A phenylalanine juts from a loop of the target, a DUF4352 domain-containing protein from Streptomyces, into a cluster of aromatic side chains on an antibody Fv. The structures here are predicted, and every verdict on binding is computed from them rather than measured.

Target: MFGLDDTVTYRNEVAVSLSKFTRGRSSSTAAPENTPYLKFTVRVENGGTSTVDTTALSVNCAYGEDGKEGELVIDSERGLKGSPSTRLLAGRSLAVTWACAVPESEKTVQIEVSPDFETETAIFTGDVK

Starting antibody: VH: EVQLVESGGGLVKPGGSLKLSCTASGFNLELSQMSWVRQTPEKRLEWVAFIGQFGPYKYYPDTVKGRFTISRDNAENTLYLQMSSLKSEDTAIYYCARRGFYGFLYWGLGTTLTVSS VL: DIQMTQSPSSLSASLGGRVTITCKASQDISERLAWYQHKPGKGPRLLIHYFSKLQPGIPSRFSGSGSGRDYSFSISNLEPEDVATYYCLQTRVRFSFGAGTKLELK

Modelled complex:
Amino acid sequence: MFGLDDTVTYRNEVAVSLSKFTRGRSSSTAAPENTPYLKFTVRVENGGTSTVDTTALSVNCAYGEDGKEGELVIDSERGLKGSPSTRLLAGRSLAVTWACAVPESEKTVQIEVSPDFETETAIFTGDVK
Amino acid sequence: EVQLVESGGGLVKPGGSLKLSCTASGFNLELSQMSWVRQTPEKRLEWVAFIGQFGPYKYYPDTVKGRFTISRDNAENTLYLQMSSLKSEDTAIYYCARRGFYGFLYWGLGTTLTVSS
Amino acid sequence: DIQMTQSPSSLSASLGGRVTITCKASQDISERLAWYQHKPGKGPRLLIHYFSKLQPGIPSRFSGSGSGRDYSFSISNLEPEDVATYYCLQTRVRFSFGAGTKLELK
């Protein structure tokens, strides 16, 4: 497991990191609607020699001592649109915004990320304000 | 509450086709990593299809690649498995399952496919 | 793909007893291992995630341990409701199930 501000670099020179943690509440047109969320940026850097299929980028969240699953939030009004639709060429990077439902009172989170379907997951854990 | 309900199983002859459905409630299917997993008569669990969050990415093991297609209808909150060129070894109970932080936490009760002459 | 070798294929044990099931991965899976219970007519039930963490509502007589490629699952104080087939699942890269262990009571 890694801290929320760590960078995970795989043997193929792909790197994953999280940043820009902020809280919000989803709009009445979101899925799920009117729900407290934790927003963050997922950055993938392809330092390797092969294309990474980031259309398979995955994010899963859990929160609190009981490890309750935080479902993902889509909210077009808030710019929360989910996974990228493109592949990541060698030498390139991408940054996408994800949000998970996390109650306002819960500070401890775990975020599982994989840059594609072929790469082992990285688990980021820590407290958010 | 989260529920997954599979349907569409039945008896099919070798070489035939069948489409399974899985209706989801209590969560948004589009946001979820979904899979089809089957239990063979020998009681082995085999993963046979995967669809990623938001949908363009799909994956199949070699045993079914080219014969099975996973898809979803987000408006109906329904996952599908289209199966063709069916073989006797495809006989199984087919489950839909949601992959979350904890692996496959939510499963349906299954629908049975029998492929027999 | 990562192969999971689950042992034994079947067990018979007495009420109140203890059993241990093992899974060995073909490569390091860094604790990305889950244990499932399956009973006929139902979907598989997640018991343990991340090699040793009990799901909410699962009794503490279920336990998991291991690291790297080698993992164990134990049930203590066996009860009649524990009659089932048990599976490990690796989730480090794609998904691979063990072949299953059928548990019976004497």

Numbering runs sequentially along each chain. Antibody residues are marked heavy or light, and unmarked residues belong to the target. The baseline is the best design so far.

## Round 1

Q: Heavy Q33 in CDR-H1 grazes S58 and N60, and heavy Y59 in CDR-H2 rests on F117. Which way does affinity move with heavy Q33->L/Y59->W?

A: It is predicted to stay about level, and the baseline stands. Leucine meets S58 and tryptophan keeps F117, but heavy R99 loses its E112 salt bridge, perhaps offsetting the added packing.

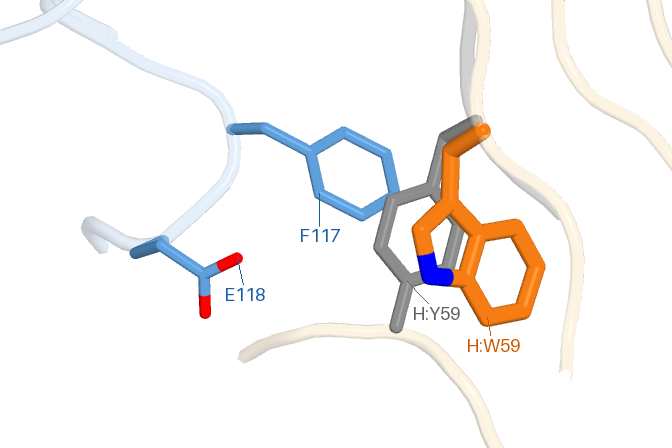
Heavy Y59->W beside F117 and E118, with the old side chain gray, the new one orange and target residues blue. In every panel, a dashed line is a polar contact in that particular model; the text goes by what most predictions agree on, which may be fewer bonds.

## Round 2

Q: Heavy F101 in CDR-H3 covers N60, C61, A62, Q110 and E112, and its backbone hydrogen-bonds to E69. How does heavy F101->P alter recognition?

A: Predicted recognition worsens, so the swap is dropped. Proline no longer reaches Q110 or E112 and cannot donate a backbone hydrogen bond. It probably covers too little of these strands.

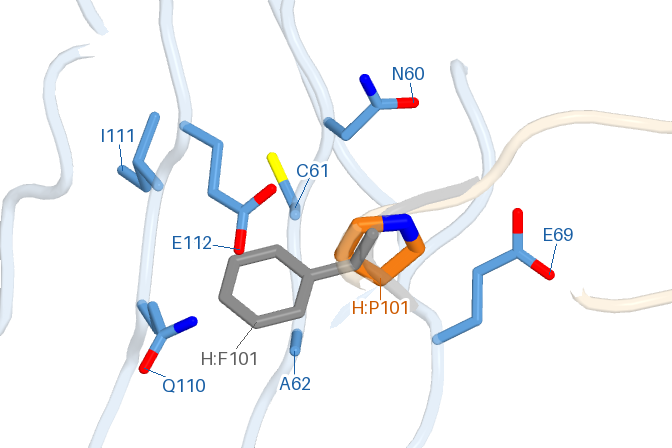
Heavy F101->P near N60, A62, E69, Q110 and E112.

## Round 3

Q: Light R94 in CDR-L3 touches F117 and forms a salt bridge with E118. Is light R94->I better, worse or equivalent?

A: Equivalent, as modelled, so arginine stays. Isoleucine lies against both residues, suggesting that packing can substitute for this charge pair.

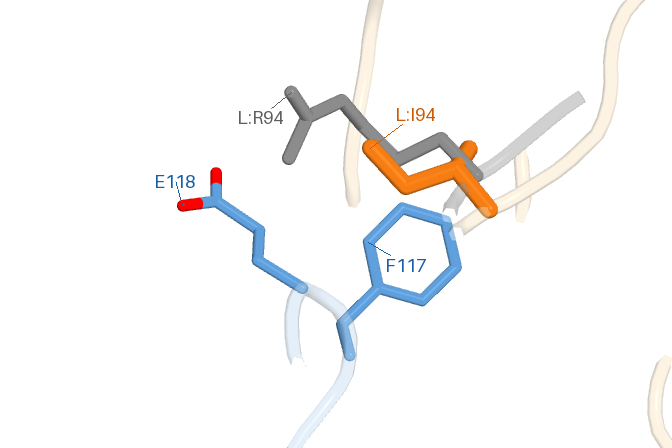
Light R94->I beside F117 and E118.

## Round 4

Q: Heavy Y102 in CDR-H3 leans on G67 and hydrogen-bonds to its backbone. With heavy Y102->L as the only difference, would binding remain the same?

A: No, it is predicted to increase, and this becomes the baseline. Leucine settles against E112 and I123, with its backbone hydrogen-bonded to E112. Removing the ring may let the loop sit more favorably.

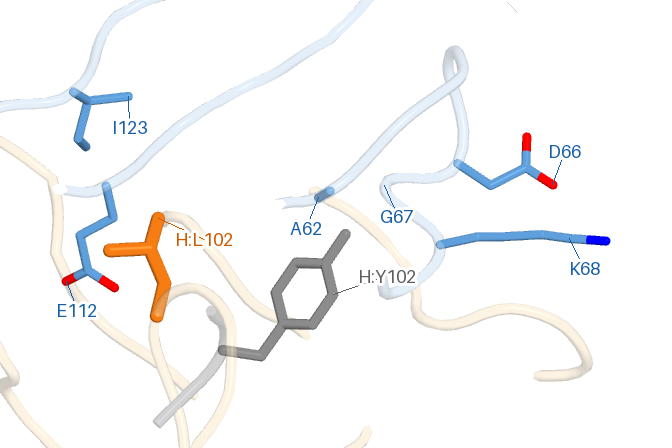
Heavy Y102->L with G67, E112 and I123.

## Round 5

Q: Heavy L31 in CDR-H1 contacts L72 and I74. Would heavy L31->T make a stronger or weaker candidate?

A: Stronger, by prediction, and the swap is kept. Threonine retains both contacts, while the heavy N28 backbone bonds to E71 and heavy E30 reaches I74. The smaller side chain may let its neighbors approach.

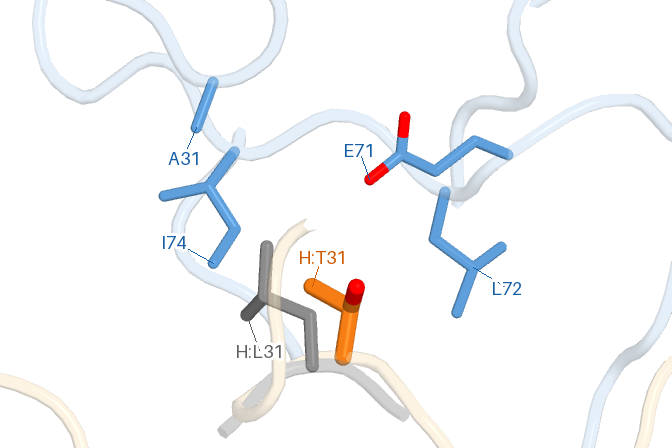
Heavy L31->T near E71, L72 and I74.

## Round 6

Q: Light R94 still touches F117 and pairs with E118. Where does affinity go with light R94->P?

A: Essentially nowhere in the prediction, so the baseline holds. Proline contacts both residues, and a new salt bridge from light R32 to E120 may compensate for the lost one.

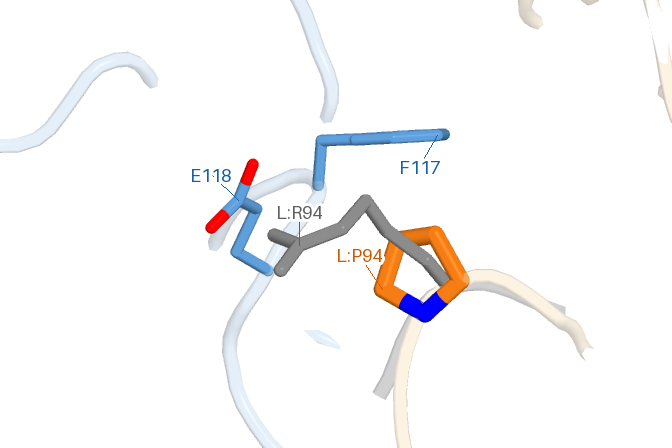
Light R94->P next to F117 and E118.

## Round 7

Q: Heavy L105 in CDR-H3 lies against E69. What does heavy L105->G do to recognition?

A: Modelled recognition is about unchanged, and leucine remains. Glycine makes no lasting contact with the target, so the packing against E69 probably contributes little.

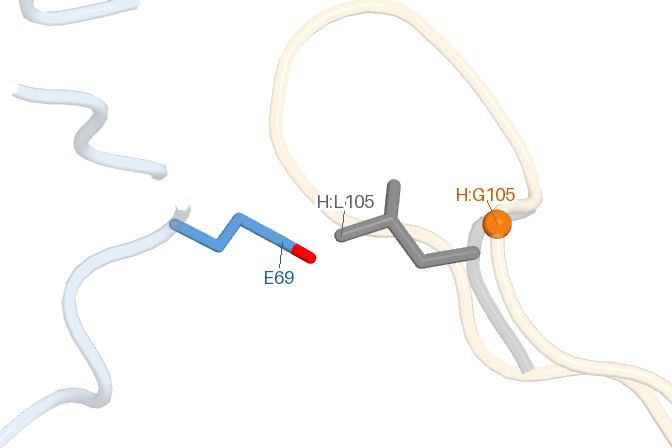
Heavy L105->G beside E69.

## Round 8

Q: Heavy R99 in CDR-H3 forms a salt bridge with E112. Does heavy R99->N give a better, worse or equivalent binder?

A: A far worse one, by prediction, and it is discarded. Asparagine only brushes N60, and contacts with E71, I74 and D53 disappear elsewhere. Short and neutral, it apparently cannot replace arginine on this acidic surface.

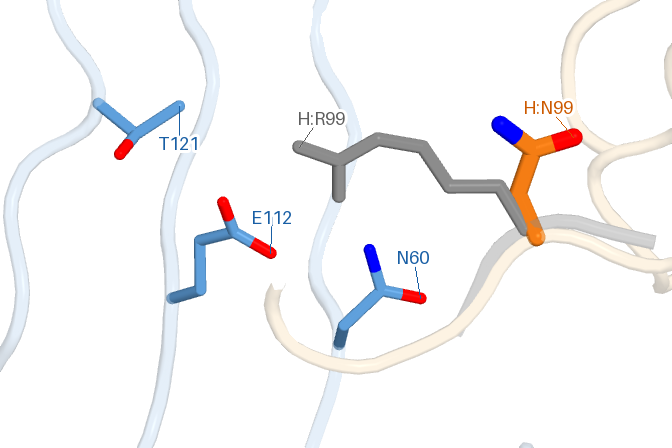
Heavy R99->N with N60, E112 and T121.

## Round 9

Q: Heavy Q53 in CDR-H2 touches W98 and hydrogen-bonds to the V59 backbone, while light F95 in CDR-L3 meets F117. Would binding remain the same with heavy Q53->F/light F95->Y?

A: No, it is expected to increase, and both swaps join the baseline. Phenylalanine packs against S58, L72 and W98, tyrosine keeps F117, and heavy Q33 gains a hydrogen bond to S58. Covering the hydrophobic patch plausibly helps, though neither swap can be credited alone.

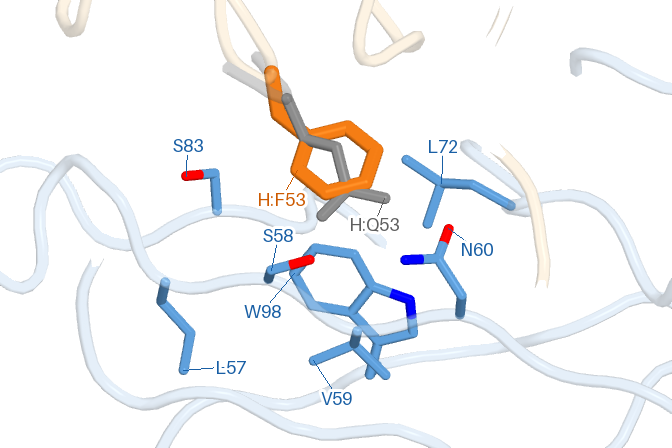
Heavy Q53->F among S58, V59, L72 and W98.

## Round 10

Q: Heavy L102 contacts E112 and I123, with a backbone hydrogen bond to E112. Is heavy L102->G a stronger or weaker candidate?

A: Neither; it is predicted to be equivalent, and leucine stays. Glycine loses the packing but keeps the hydrogen bond, suggesting that backbone placement matters more here than side-chain contact.

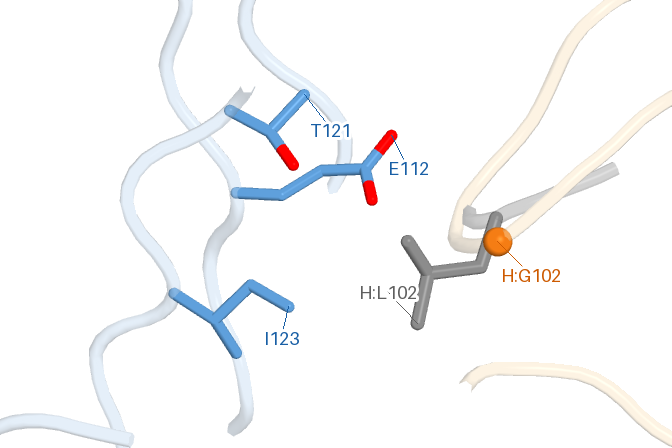
Heavy L102->G near E112, T121 and I123.

## Round 11

Q: Heavy Y59 rests on F117. In which direction does heavy Y59->F move affinity?

A: Computed affinity stays about put, as does the baseline. Phenylalanine makes the same contact, so the hydroxyl seems dispensable.

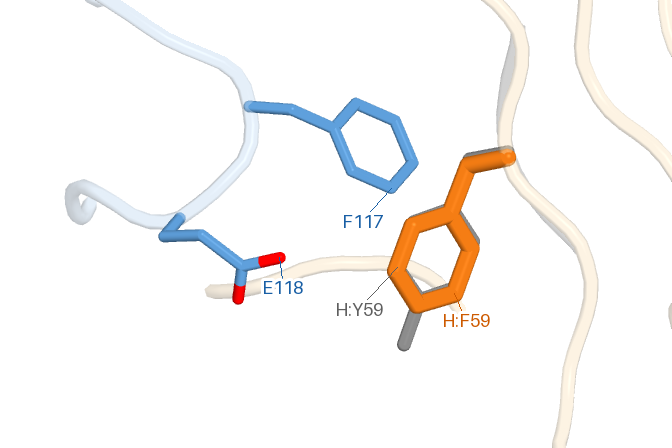
Heavy Y59->F beside F117 and E118.

## Round 12

Q: Heavy Q33 now hydrogen-bonds to S58 and N60. How does heavy Q33->Y change recognition?

A: Predicted recognition worsens sharply, so glutamine stays. Tyrosine presses against S58, N60 and L72 and bonds to the V59 backbone, while heavy Y57 loses D53. The ring may be too bulky, and its new contacts apparently fail to repay the lost hydrogen bonds.

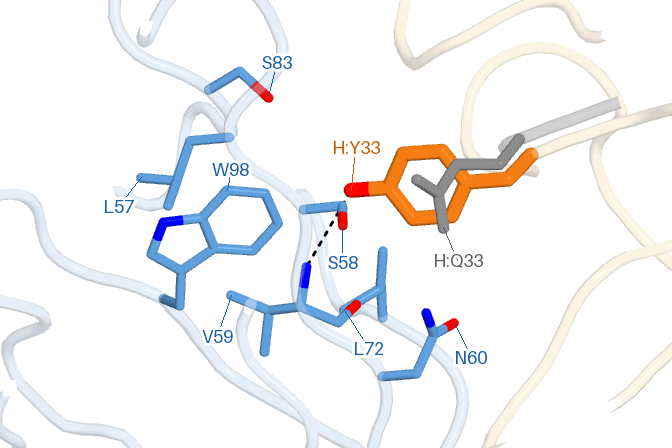
Heavy Q33->Y among S58, V59, N60 and L72.

## Round 13

Q: In CDR-H2, heavy F54 covers G82 and S83, and heavy Y57 spans D53, A56 and F117. Is heavy F54->P/Y57->L better, worse or equivalent?

A: Far worse, as modelled, and both swaps are dropped. Proline keeps only S83, leucine keeps only A56, and heavy F53 loses W98. Reduced aromatic coverage or a reshaped loop could be responsible, but the swaps cannot be separated.

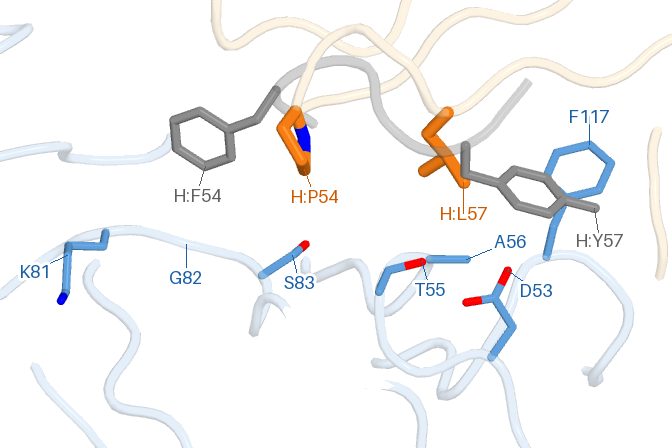
Heavy F54->P/Y57->L with D53, A56, G82, S83 and F117.

## Round 14

Q: Heavy F53 sits against S58, L72 and W98, and heavy Y59 against F117. If heavy F53->Y/Y59->P were the only difference, would binding hold steady?

A: No, it is predicted to decrease, and the baseline stands. Tyrosine bonds to the V59 backbone and touches L72, S83 and W98, while proline still meets F117. These contacts do not explain the decline, which could come from either swap.

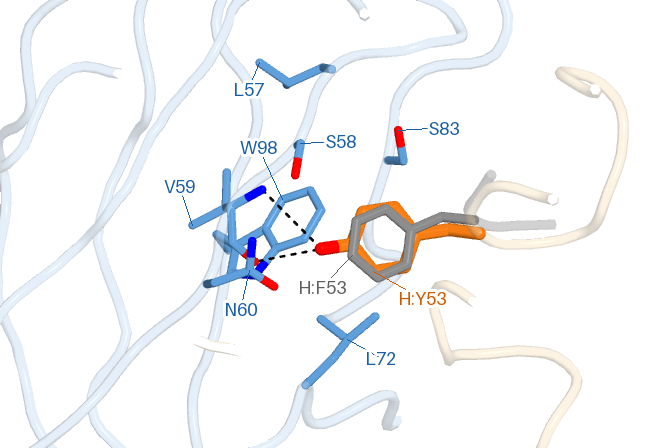
Heavy F53->Y near V59, L72, S83 and W98.

## Round 15

Q: Heavy L102 engages E112 and I123, and heavy L105 touches E69. Would heavy L102->F/L105->T be a stronger or weaker candidate?

A: Much weaker, by prediction, so neither swap is kept. Phenylalanine shifts to A62, G67, K68 and E69, giving up the backbone bond to E112, while threonine hydrogen-bonds to E69. The earlier tyrosine also faced G67, hinting that a ring misplaces this loop, though threonine may share the blame.

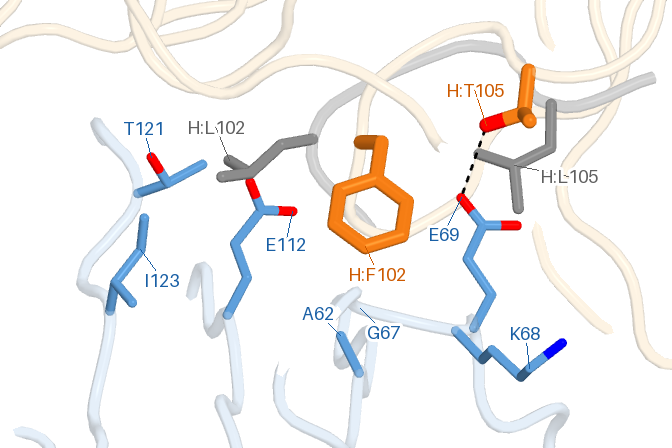
Heavy L102->F/L105->T with G67, E69, E112 and I123.

## Round 16

Q: Heavy Y57 contacts D53, A56 and F117, and heavy L105 meets E69. Which way does affinity move with heavy Y57->F/L105->P?

A: It is expected to stay roughly level, leaving the baseline in place. Phenylalanine keeps A56 and F117, and proline keeps E69. The hydroxyl and the D53 contact appear nonessential.

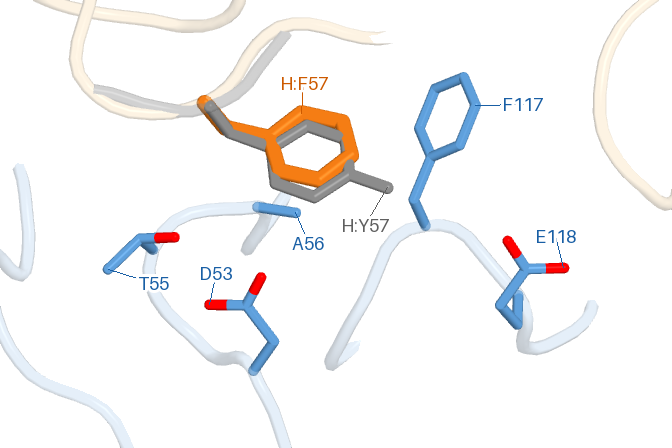
Heavy Y57->F near D53, A56 and F117.

## The resulting design

The best design comes from round 9 and carries heavy L31->T/Q53->F/Y102->L with light F95->Y. It is predicted to bind far better than the start, with a confidently modelled interface.

Final antibody: VH: EVQLVESGGGLVKPGGSLKLSCTASGFNLETSQMSWVRQTPEKRLEWVAFIGFFGPYKYYPDTVKGRFTISRDNAENTLYLQMSSLKSEDTAIYYCARRGFLGFLYWGLGTTLTVSS VL: DIQMTQSPSSLSASLGGRVTITCKASQDISERLAWYQHKPGKGPRLLIHYFSKLQPGIPSRFSGSGSGRDYSFSISNLEPEDVATYYCLQTRVRYSFGAGTKLELK

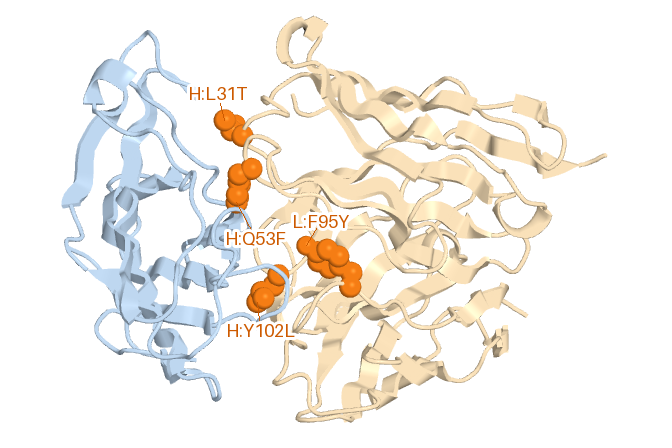
The whole final complex, with the target pale blue, the antibody pale orange and the changed side chains as orange spheres.

## What this target wants

Along the target's strands, the predictions favor arginine at heavy 99 to pair with E112 and a broad ring at heavy 101. At heavy 102 they favor a residue whose backbone can bond to E112, as leucine and glycine both do. Threonine suits heavy 31 beside L72 and I74, and glutamine suits heavy 33 beside S58 and N60.

They also favor an aromatic CDR-H2, with phenylalanine at heavy 53 against L72 and W98 and rings at heavy 54 and 57, though that evidence comes from paired swaps. Heavy W47, heavy F50, heavy Y59 and light Y95 complete the cluster around F117, the first two untested. Light 94 and heavy 105 tolerate varied side chains.

The predictions argue against losing the arginine at heavy 99, placing proline at heavy 101, or putting tyrosine at heavy 33. Rings at heavy 102 and prolines at heavy 54 or 59 are also suspect. Extra contacts alone do not ensure better predicted binding.